User: The target is an HflX GTPase N-terminal domain-containing protein from Actinomycetes, and the binder is an antibody Fv.

Target sequence: MVLAGKDALLVGYFSAEQKRYTVLMDELAAAVETLGARVVGRSVQRRGVSDGGVRTMDRPYSSRTLVSGGKVREIASACERTGAEAVVFLNPLTDHQREVLSETFGCSVISAVDLPA

Starting design: VH: QVQLQESGPGLVKPSQTLSLTCTVSGYSIDIAFYWNWIRQHPGKGLEWIGYINGKGSTNYNPSLKSRVTISRDTSKNQFSLKLSSVTAADTAVYYCARRLLVRMYWGQGTLVTVSS VL: DVVMTQSPLSLPVTLGQPASISCRSSQSLLSSKDQPALEWFQQRPGQSPRLLIYGVSKRLSGVPDRFSGSGSGTDFTLKISRVEAEDVGVYYCYQRLENVGTFGQGTKLEIK

Co-folded model of the target and the binder:
């Protein structure tokens, strides 16, 4: 994991019931900055009740990308605009999700679980 | 915000297994953080025991590795420590702690005494 | 295994005077500049420990500027430029290479 000197875009995916998502994103930003990266943007997706009721709020929008296809396109566009060299997810990612997202964004994709303990 | 609460028996007999649970409130434990156990011996220093992370991967202090298991129960939002074959040397205050680099939150700690 | 050795283990200090705590590691803690390998914790009486210094020399928000960390390789120092009554407690150095944590023995700072 090499973040020093890189511009990083942060992503978080949350249940609508997680009211403190901003605090969690601030903690991710602090961690990434501690490692020598610059945070150039943040993107949050919250799964609301209207997307299939309460029972689906804890599920990913997509097994391939975690976040919705629309959010993937939004993040990719933000990467182009900011020149982000890494995208750091708060959430754990499967190896498949990381591969798909990295290919789509054209830069490194990592999860906070991959940061040093 | 985040609250961590240790629970378990305060007295354990030698050769038995010490078992502690940390109940986490405020956030889900399957978020990408490091969920740690750390202990403090009476009149002595701190000792890191190990962690379990948001993917369920563990890492342990090499000096304790043969006796330690850290696990989690995401449905109860808990993570747990089992330390086997305890002796009086395992008497300590046991803390659970959440860490992501510079952001660290500690439980209150619970004393576990190993005595006949 | 990395062993962290602190000196002194007991440090009585007169209020307003400087204090210095040494920490030595059995292996070099040199890492890439994006990994903080050496840290200092403070534990006040009756409290849980708290992180003061990370990355050898970087203070956490809210830590007074009278605290400073320095060092490289195997030798590290925590300094308090002018000790105050609230600084009483035990100070630990801590290393985290390879995601394995090791504390020093602790240095008990007391007001004489």
């Amino acid at each position: 994991m090499v973040l020093a000197g890189k511009d990083a875009l942060l992503v978080g995916y949350f249940s609508a019931e997680q009211k403190r998502y901003t605090v969690l994103m601030d903690e991710l930003a602090a961690a990434v900055e501690t490692l020598g990266a610059r945070v150039v943007g943040r993107s949050v997706q919250r799964r609301g009740v209207s997307d299939g009721g309460v029972r689906t709020m804890d599920r990913p929008y997509s097994s391939r990308t975690l976040v919705s296809g629309g959010k993937v396109r939004e993040i990719a566009s933000a990467c182009e605009r900011t020149g982000a060299e890494a995208v750091v997810f708060l959430n754990p990612l499967t190896d498949h999700q990381r591969e798909v997202l990295s290919e789509t964004f054209g830069c490194s994709v990592i999860s906070a679980v991959d940061l040093p303990a | 915000q985040v609250q961590l609460q240790e629970s378990g028996p305060g007295l354990v007999k030698p050769s038995q297994t010490l078992s502690l649970t940390c109940t986490v409130s405020g956030y889900s434990i399957d978020i990408a953080f490091y969920w740690n156990w750390i202990r403090q011996h009476p009149g002595k220093g701190l000792e890191w025991i190990g962690y379990i992370n948001g993917k369920g991967s563990t890492n342990y202090n090499p000096s304790l590795k043969s006796r330690v298991t850290i696990s989690r129960d995401t449905s109860k939002n808990q993570f747990s420590l089992k330390l086997s074959s305890v002796t009086a040397a395992d008497t300590a205050v046991y803390y659970c702690a959440r860490r992501l680099l510079v952001r660290m939150y500690w439980g209150q700690g619970t004393l576990v005494t190993v005595s006949s | 295994d990395v062993v962290m050795t602190q000196s002194p283990l007991s440090l009585p200090v007169t209020l307003g005077q400087p204090a210095s705590i040494s920490c030595r590691s059995s292996q070099s803690l040199l890492s890439s500049k994006d990994q903080p390998a050496l840290e200092w914790f403070q534990q006040r009486p009756g409290q849980s420990p708290r992180l003061l210094i990370y990355g050898v020399s970087k203070r956490l928000s809210g830590v007074p500027d009278r605290f400073s960390g320095s060092g490289s390789g195997t030798d590290f120092t925590l300094k308090i430029s002018r000790v105050e009554a609230e600084d009483v407690g035990v100070y630990y150095c801590y290393q985290r290479l390879e995601n394995v944590g090791t504390f020093g023995q602790g240095t008990k700072l007391e007001i004489k």

How does this design sit on the target?

Advisor: The structures are computer models, and every effect on binding is a prediction from evaluating their interfaces, with nothing measured. Numbering is sequential along each chain. Binder residues carry HC for heavy chain or LC for light chain, and unprefixed ones belong to the target.

CDR-H3 lies along a target helix, touching Glu27, Ala31, Thr34 and Leu35. CDR-H1 reaches from Arg20 and Leu24 to the loop around Pro92 and the stretch from Ala112 onward. CDR-H2 meets Pro92 and Val113, and both chains contact Ala117, where the target sequence ends. This design is the reference until another improves on it.

User: What happens with HC Ala32 to Trp?

Advisor: The modelled interface deteriorates sharply. HC Ala32, in CDR-H1, nestles against Pro92, Ala112 and Val113, whereas the Trp design has no reliable placement on the target. A space that suits a methyl group probably cannot hold an indole.

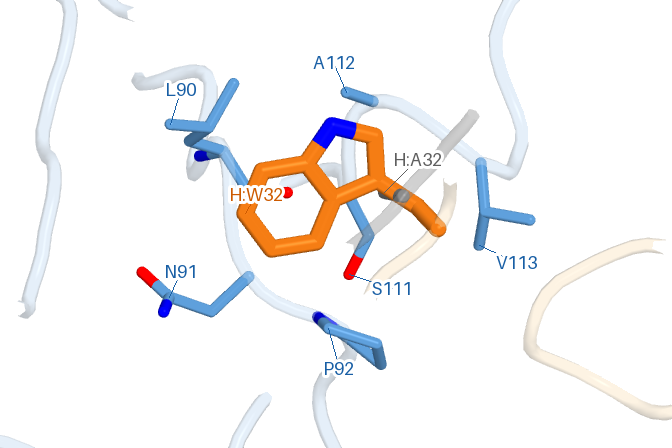
HC Ala32 to Trp near target Pro92, Ala112 and Val113, with the old side chain gray, the new one orange and target residues blue. Only one of the repeated predictions is pictured each time, with dashes for its possible hydrogen bonds; the text goes by what most predictions agree on, which may be fewer bonds.

User: And LC Asp34 to Ile?

Advisor: That makes a poorer predicted binder. In CDR-L1, the Asp hydrogen-bonds to the backbone of Leu3 and rests against Leu35. The Ile touches Pro116 instead, and HC Tyr105 also loses its hydrogen bond to Glu27. The new nonpolar contact apparently does not cover those losses.

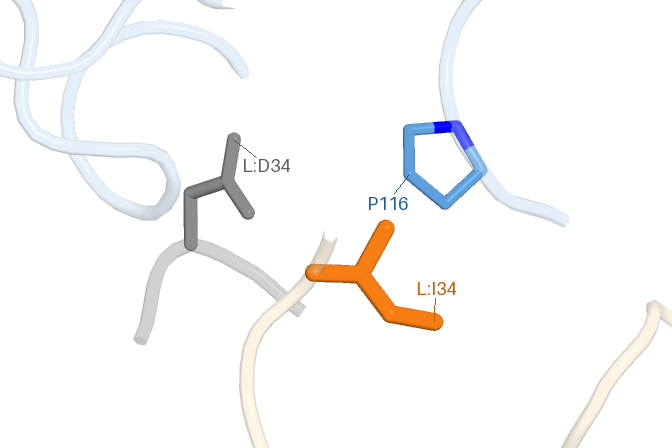
LC Asp34 to Ile beside target Pro116, with the old binder laid onto the new pose.

User: How about HC Tyr34 to Asp?

Advisor: The modelled interface is much worse. This CDR-H1 Tyr hydrogen-bonds to the backbone of Val113 and Leu115 while lying against Pro116 and Ala117. With Asp, the model finds no convincing arrangement. A short carboxylate likely lacks the reach, and it has no hydrogen to donate to backbone carbonyls.

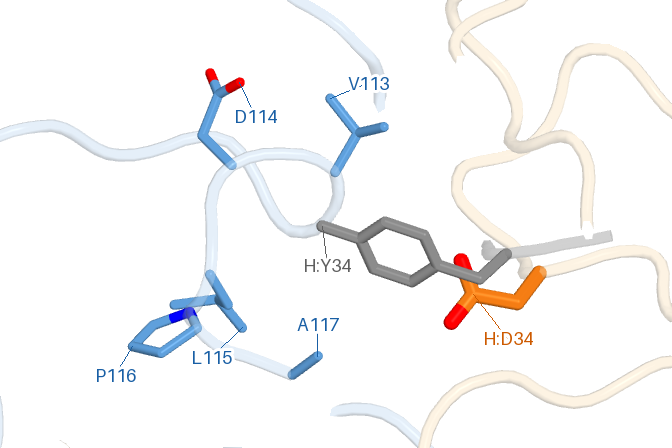
HC Tyr34 to Asp alongside target residues Val113 through Ala117.

User: What does HC Ala32 to Leu do?

Advisor: It gives a far poorer predicted binder. The Ala's fit against Pro92, Ala112 and Val113 gives way to an uncertain pose. Leu is nonpolar like these neighbours, so size is the likely trouble.

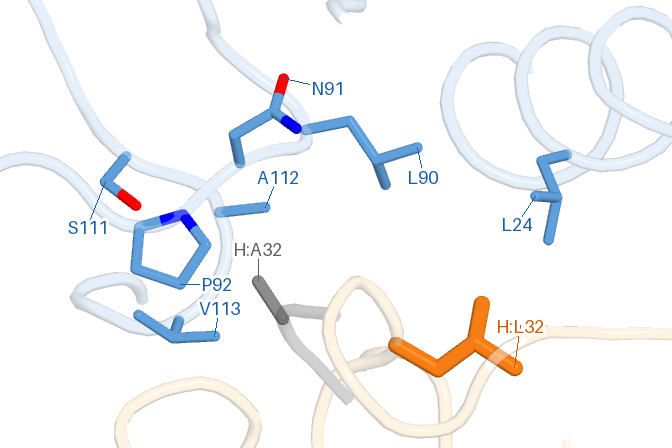
HC Ala32 to Leu among target Leu90, Pro92, Ala112 and Val113.

User: What about LC Arg96 to Tyr?

Advisor: The modelled interface deteriorates severely. From CDR-L3, the Arg touches Ala117 and hydrogen-bonds to its backbone, while the Tyr design cannot be placed with confidence. A flexible, positively charged donor may suit the target's C-terminal end better than a rigid, neutral ring.

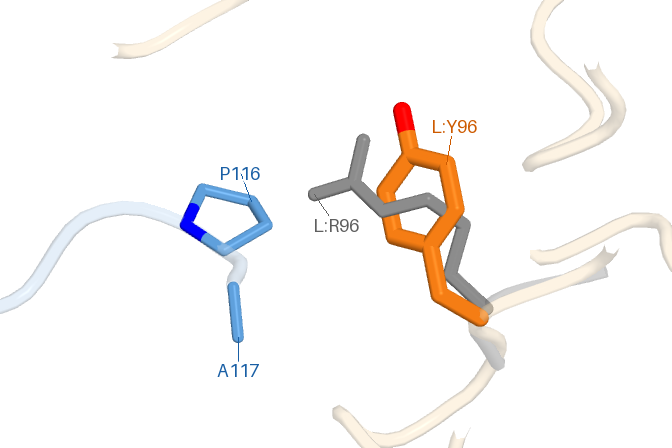
LC Arg96 to Tyr near target Pro116 and Ala117, overlaid on the earlier design's pose.

User: And LC Arg96 to Ile?

Advisor: This is also a much poorer predicted binder, with no dependable pose. An Ile side chain cannot replace the Arg's hydrogen bond to Ala117. Together, the two swaps suggest that nonpolar bulk is no substitute for the Arg's reach and charge.

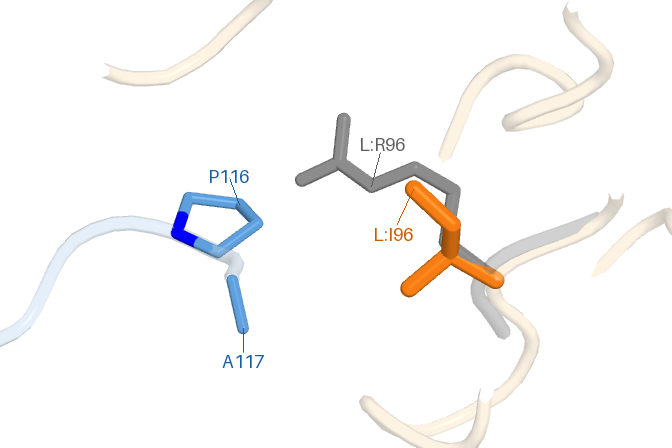
LC Arg96 to Ile near target Pro116 and Ala117, overlaid on the earlier design's pose.

User: How does HC Leu100 to Asp fare?

Advisor: The modelled interface suffers badly. The Leu, in CDR-H3, covers Ala31 on the helix, and the Asp design has no well-defined position. Putting a negative charge on a nonpolar patch, one helical turn from Glu27, is probably costly.

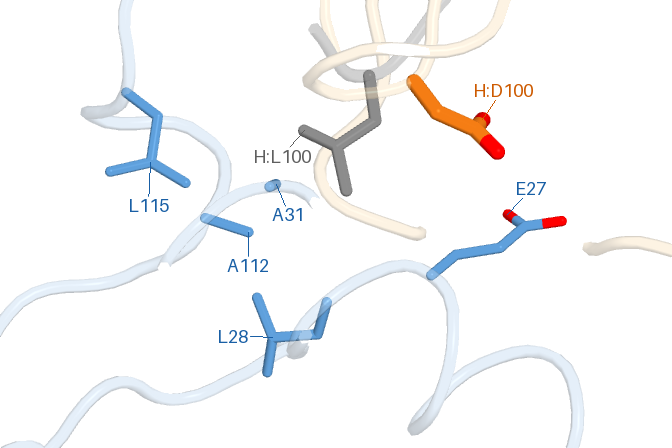
HC Leu100 to Asp near target Glu27, Leu28 and Ala31, overlaid on the earlier design's pose.

User: What comes of HC Arg98 to Lys?

Advisor: A far poorer predicted binder results. This CDR-H3 Arg forms a salt bridge with Glu27, but with Lys the pose becomes unreliable. Since the positive charge remains, the longer reach of Arg or its broad, hydrogen-bonding guanidinium group seems to matter.

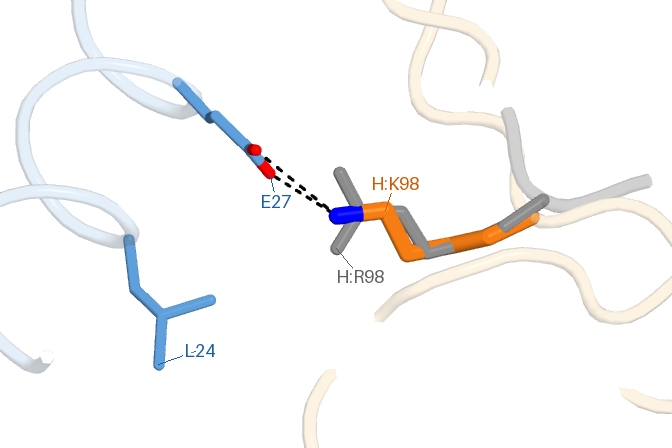
HC Arg98 to Lys beside target Leu24 and Glu27.

User: And HC Tyr51 to Phe?

Advisor: The modelled interface is about as good as before, so the reference stays. Either ring lies against Ala117 from CDR-H2, suggesting that the hydroxyl adds little. HC Val102 loses contact with Thr34 at no evident cost.

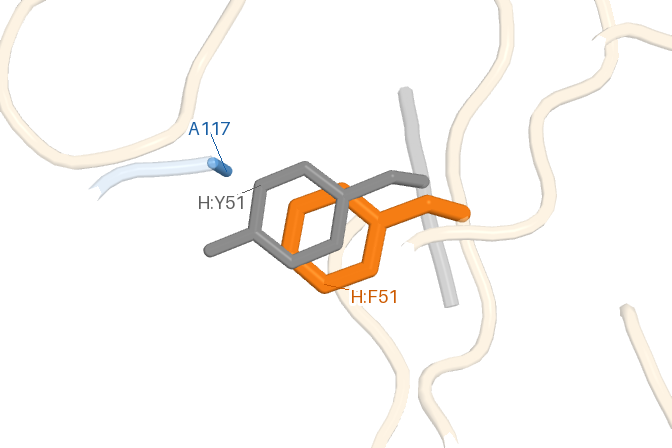
HC Tyr51 to Phe next to target Ala117.

User: What about LC Gly101 to His?

Advisor: The modelled interface improves, and this design becomes the reference. The Gly in CDR-L3 has no consistent target contact, whereas the His ring rests on Ala117. HC Leu100 gains contact with Leu28, while LC Asn99 gives up both its packing and its hydrogen bond with Ala117. The added packing plausibly outweighs that loss.

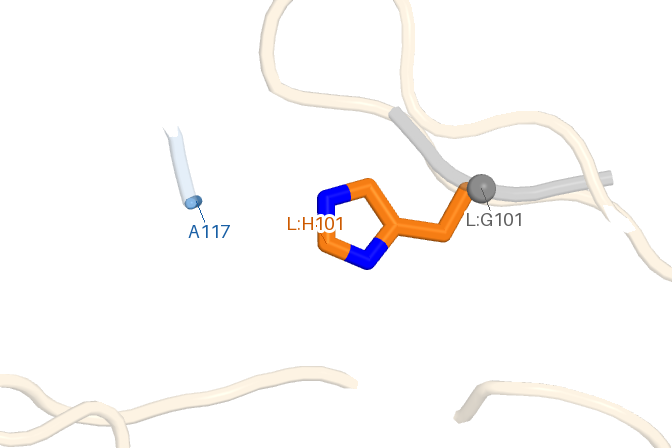
LC Gly101 to His next to target Ala117.

User: What does HC Ala32 to Phe do on that background?

Advisor: It makes a far poorer predicted binder. In the reference, HC Ala32 touches Pro92, Ala112 and Val113, and its backbone hydrogen-bonds to that of Leu90. The Phe design finds no trustworthy pose, probably because the ring prevents so close an approach.

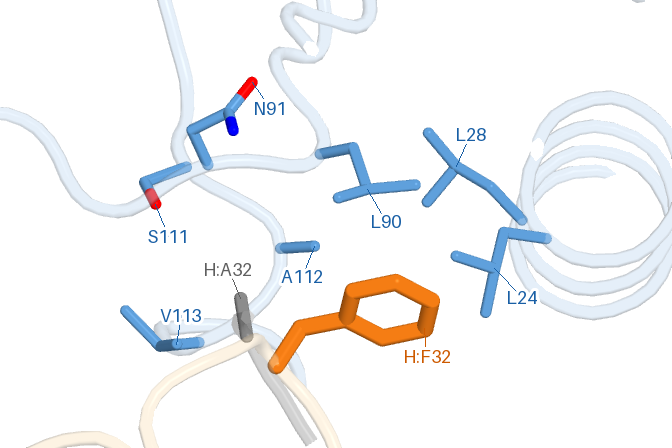
HC Ala32 to Phe among target Leu90, Asn91, Ala112 and Val113.

User: How about HC Arg103 to Ser?

Advisor: This is a better predicted binder and the new reference, keeping LC His101. Both Arg and Ser touch Glu27 from CDR-H3, and the Arg has no salt bridge to lose. Next door, HC Val102 gains contact with Ala30. The smaller side chain may let the loop settle against the helix.

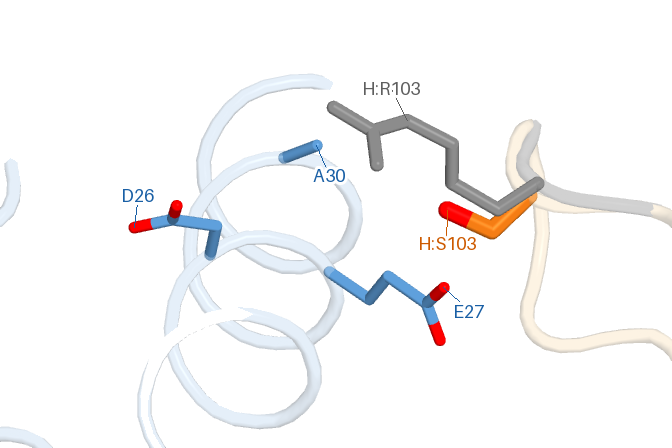
HC Arg103 to Ser near target Asp26, Glu27 and Ala30.

User: And HC Ile31 to Leu?

Advisor: The modelled interface improves, so this swap joins LC His101 and HC Ser103 in the reference. The Ile, in CDR-H1, contacts Leu24 and Leu90, while the Leu lies against Phe14. HC Tyr34 loses contact with Pro116, and HC Tyr105 loses its hydrogen bond to Glu27. Branching farther from the backbone may help Leu meet the aromatic ring, though the contacts alone do not explain the gain.

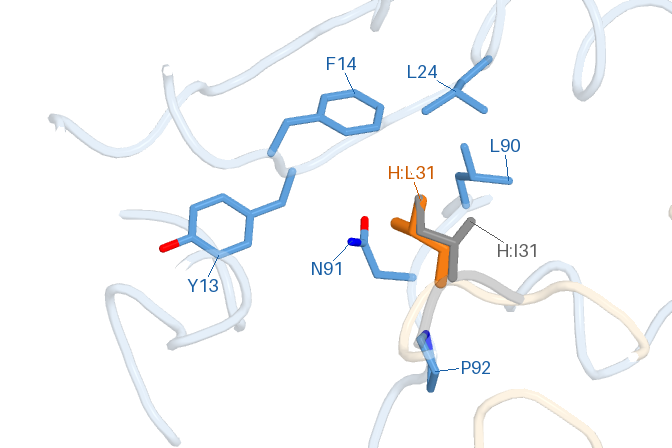
HC Ile31 to Leu among target Phe14, Leu24 and Leu90.

User: What happens with HC Ala32 to Met?

Advisor: The modelled interface deteriorates greatly. The Met keeps the Ala's contacts with Asn91, Pro92, Ala112 and Val113, but merely touches Leu90, without the backbone hydrogen bond. HC Leu31 also leaves Phe14. HC Phe33 gains contact with Glu27 and HC Ser103 hydrogen-bonds to it, yet these do not compensate. Even a flexible side chain seems to push CDR-H1 out of place.

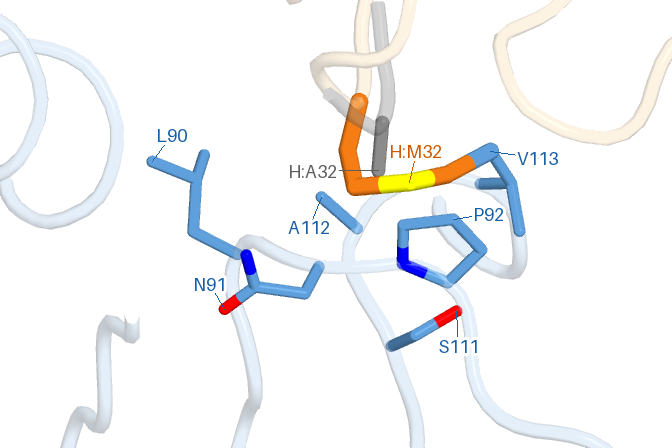
HC Ala32 to Met among target Leu90, Asn91, Pro92, Ala112 and Val113.

User: What about LC Asp34 to Phe?

Advisor: Predicted binding is essentially unchanged, and the reference stands. Here the Asp only grazes Val2 and Ala4, and the Phe rests on Pro116. Ile reaches the same proline but displaces an Asp that is hydrogen-bonded in the starting design, so the difference may reflect the background as much as the side chain.

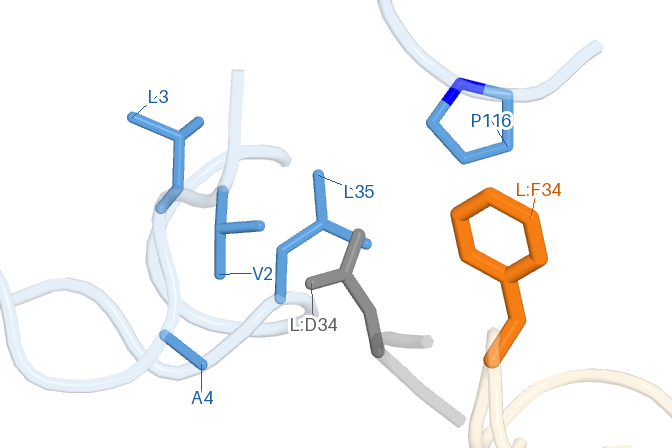
LC Asp34 to Phe near target Val2, Ala4 and Pro116.

User: And HC Gly54 to Ser?

Advisor: The modelled interface holds roughly level, so the swap is not carried forward. Both residues only brush Pro92 and Val113 from CDR-H2, and HC Ala32 loses its contact with Pro92. The hydroxyl appears to find no target partner.

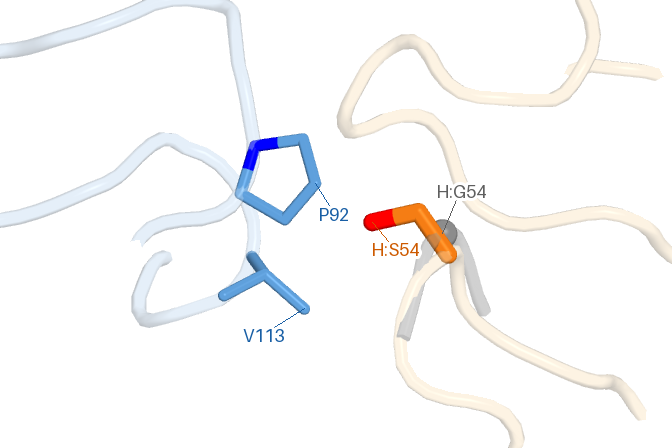
HC Gly54 to Ser near target Pro92 and Val113.

User: How does HC Tyr34 to Lys fare?

Advisor: It is a poorer predicted binder. The Lys keeps the hydrogen bonds to the Val113 and Leu115 backbone and the contact with Ala117, but lacks the Tyr's packing against Val113. HC Ala32 also loses Pro92, although HC Ser103 gains a hydrogen bond to Glu27 and LC Arg96 touches Ala117. The drop is milder than with Asp, suggesting that a long donor does part of the job and the ring supplies the rest.

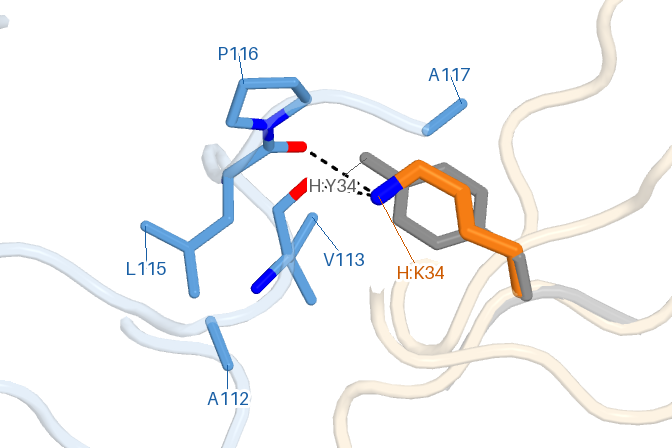
HC Tyr34 to Lys alongside target Val113, Leu115, Pro116 and Ala117.

User: Which design comes out best overall?

Advisor: The one combining LC Gly101 to His, HC Arg103 to Ser and HC Ile31 to Leu. It is a far better predicted binder than the start, and its interface is modelled with confidence.

Its sequence: VH: QVQLQESGPGLVKPSQTLSLTCTVSGYSIDLAFYWNWIRQHPGKGLEWIGYINGKGSTNYNPSLKSRVTISRDTSKNQFSLKLSSVTAADTAVYYCARRLLVSMYWGQGTLVTVSS VL: DVVMTQSPLSLPVTLGQPASISCRSSQSLLSSKDQPALEWFQQRPGQSPRLLIYGVSKRLSGVPDRFSGSGSGTDFTLKISRVEAEDVGVYYCYQRLENVHTFGQGTKLEIK

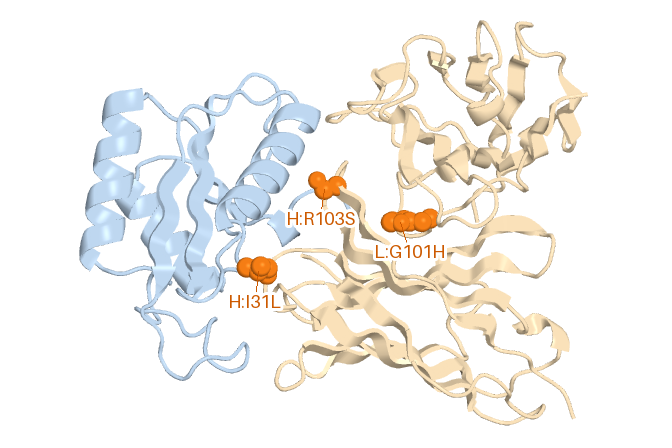
The whole final complex, with the target pale blue, the binder pale orange and side chains that differ from the start as orange spheres.

User: What does this target want from a binder?

Advisor: The predictions favor a close fit by CDR-H1. That means a tiny Ala at HC 32, allowing a backbone hydrogen bond to Leu90, with Leu at HC 31 against Phe14. At HC 34 they favor Tyr, which combines packing with hydrogen bonds to the Val113 and Leu115 backbone.

Along the helix, they favor Arg at HC 98 for Glu27, nonpolar Leu at HC 100 over Leu28 and Ala31, and a small Ser at HC 103. Around Ala117, they favor His at LC 101 and accept either Tyr or Phe at HC 51. Arg is preferred at LC 96, though it is tested only in the starting design and has no steady target contact in the final one. HC 54 tolerates Ser and LC 34 tolerates Phe, without gain.

The predictions argue against bulk at HC 32, Asp or Lys at HC 34, Asp at HC 100, Lys at HC 98, Tyr or Ile at LC 96, and Ile at LC 34 where it displaces a hydrogen-bonded Asp.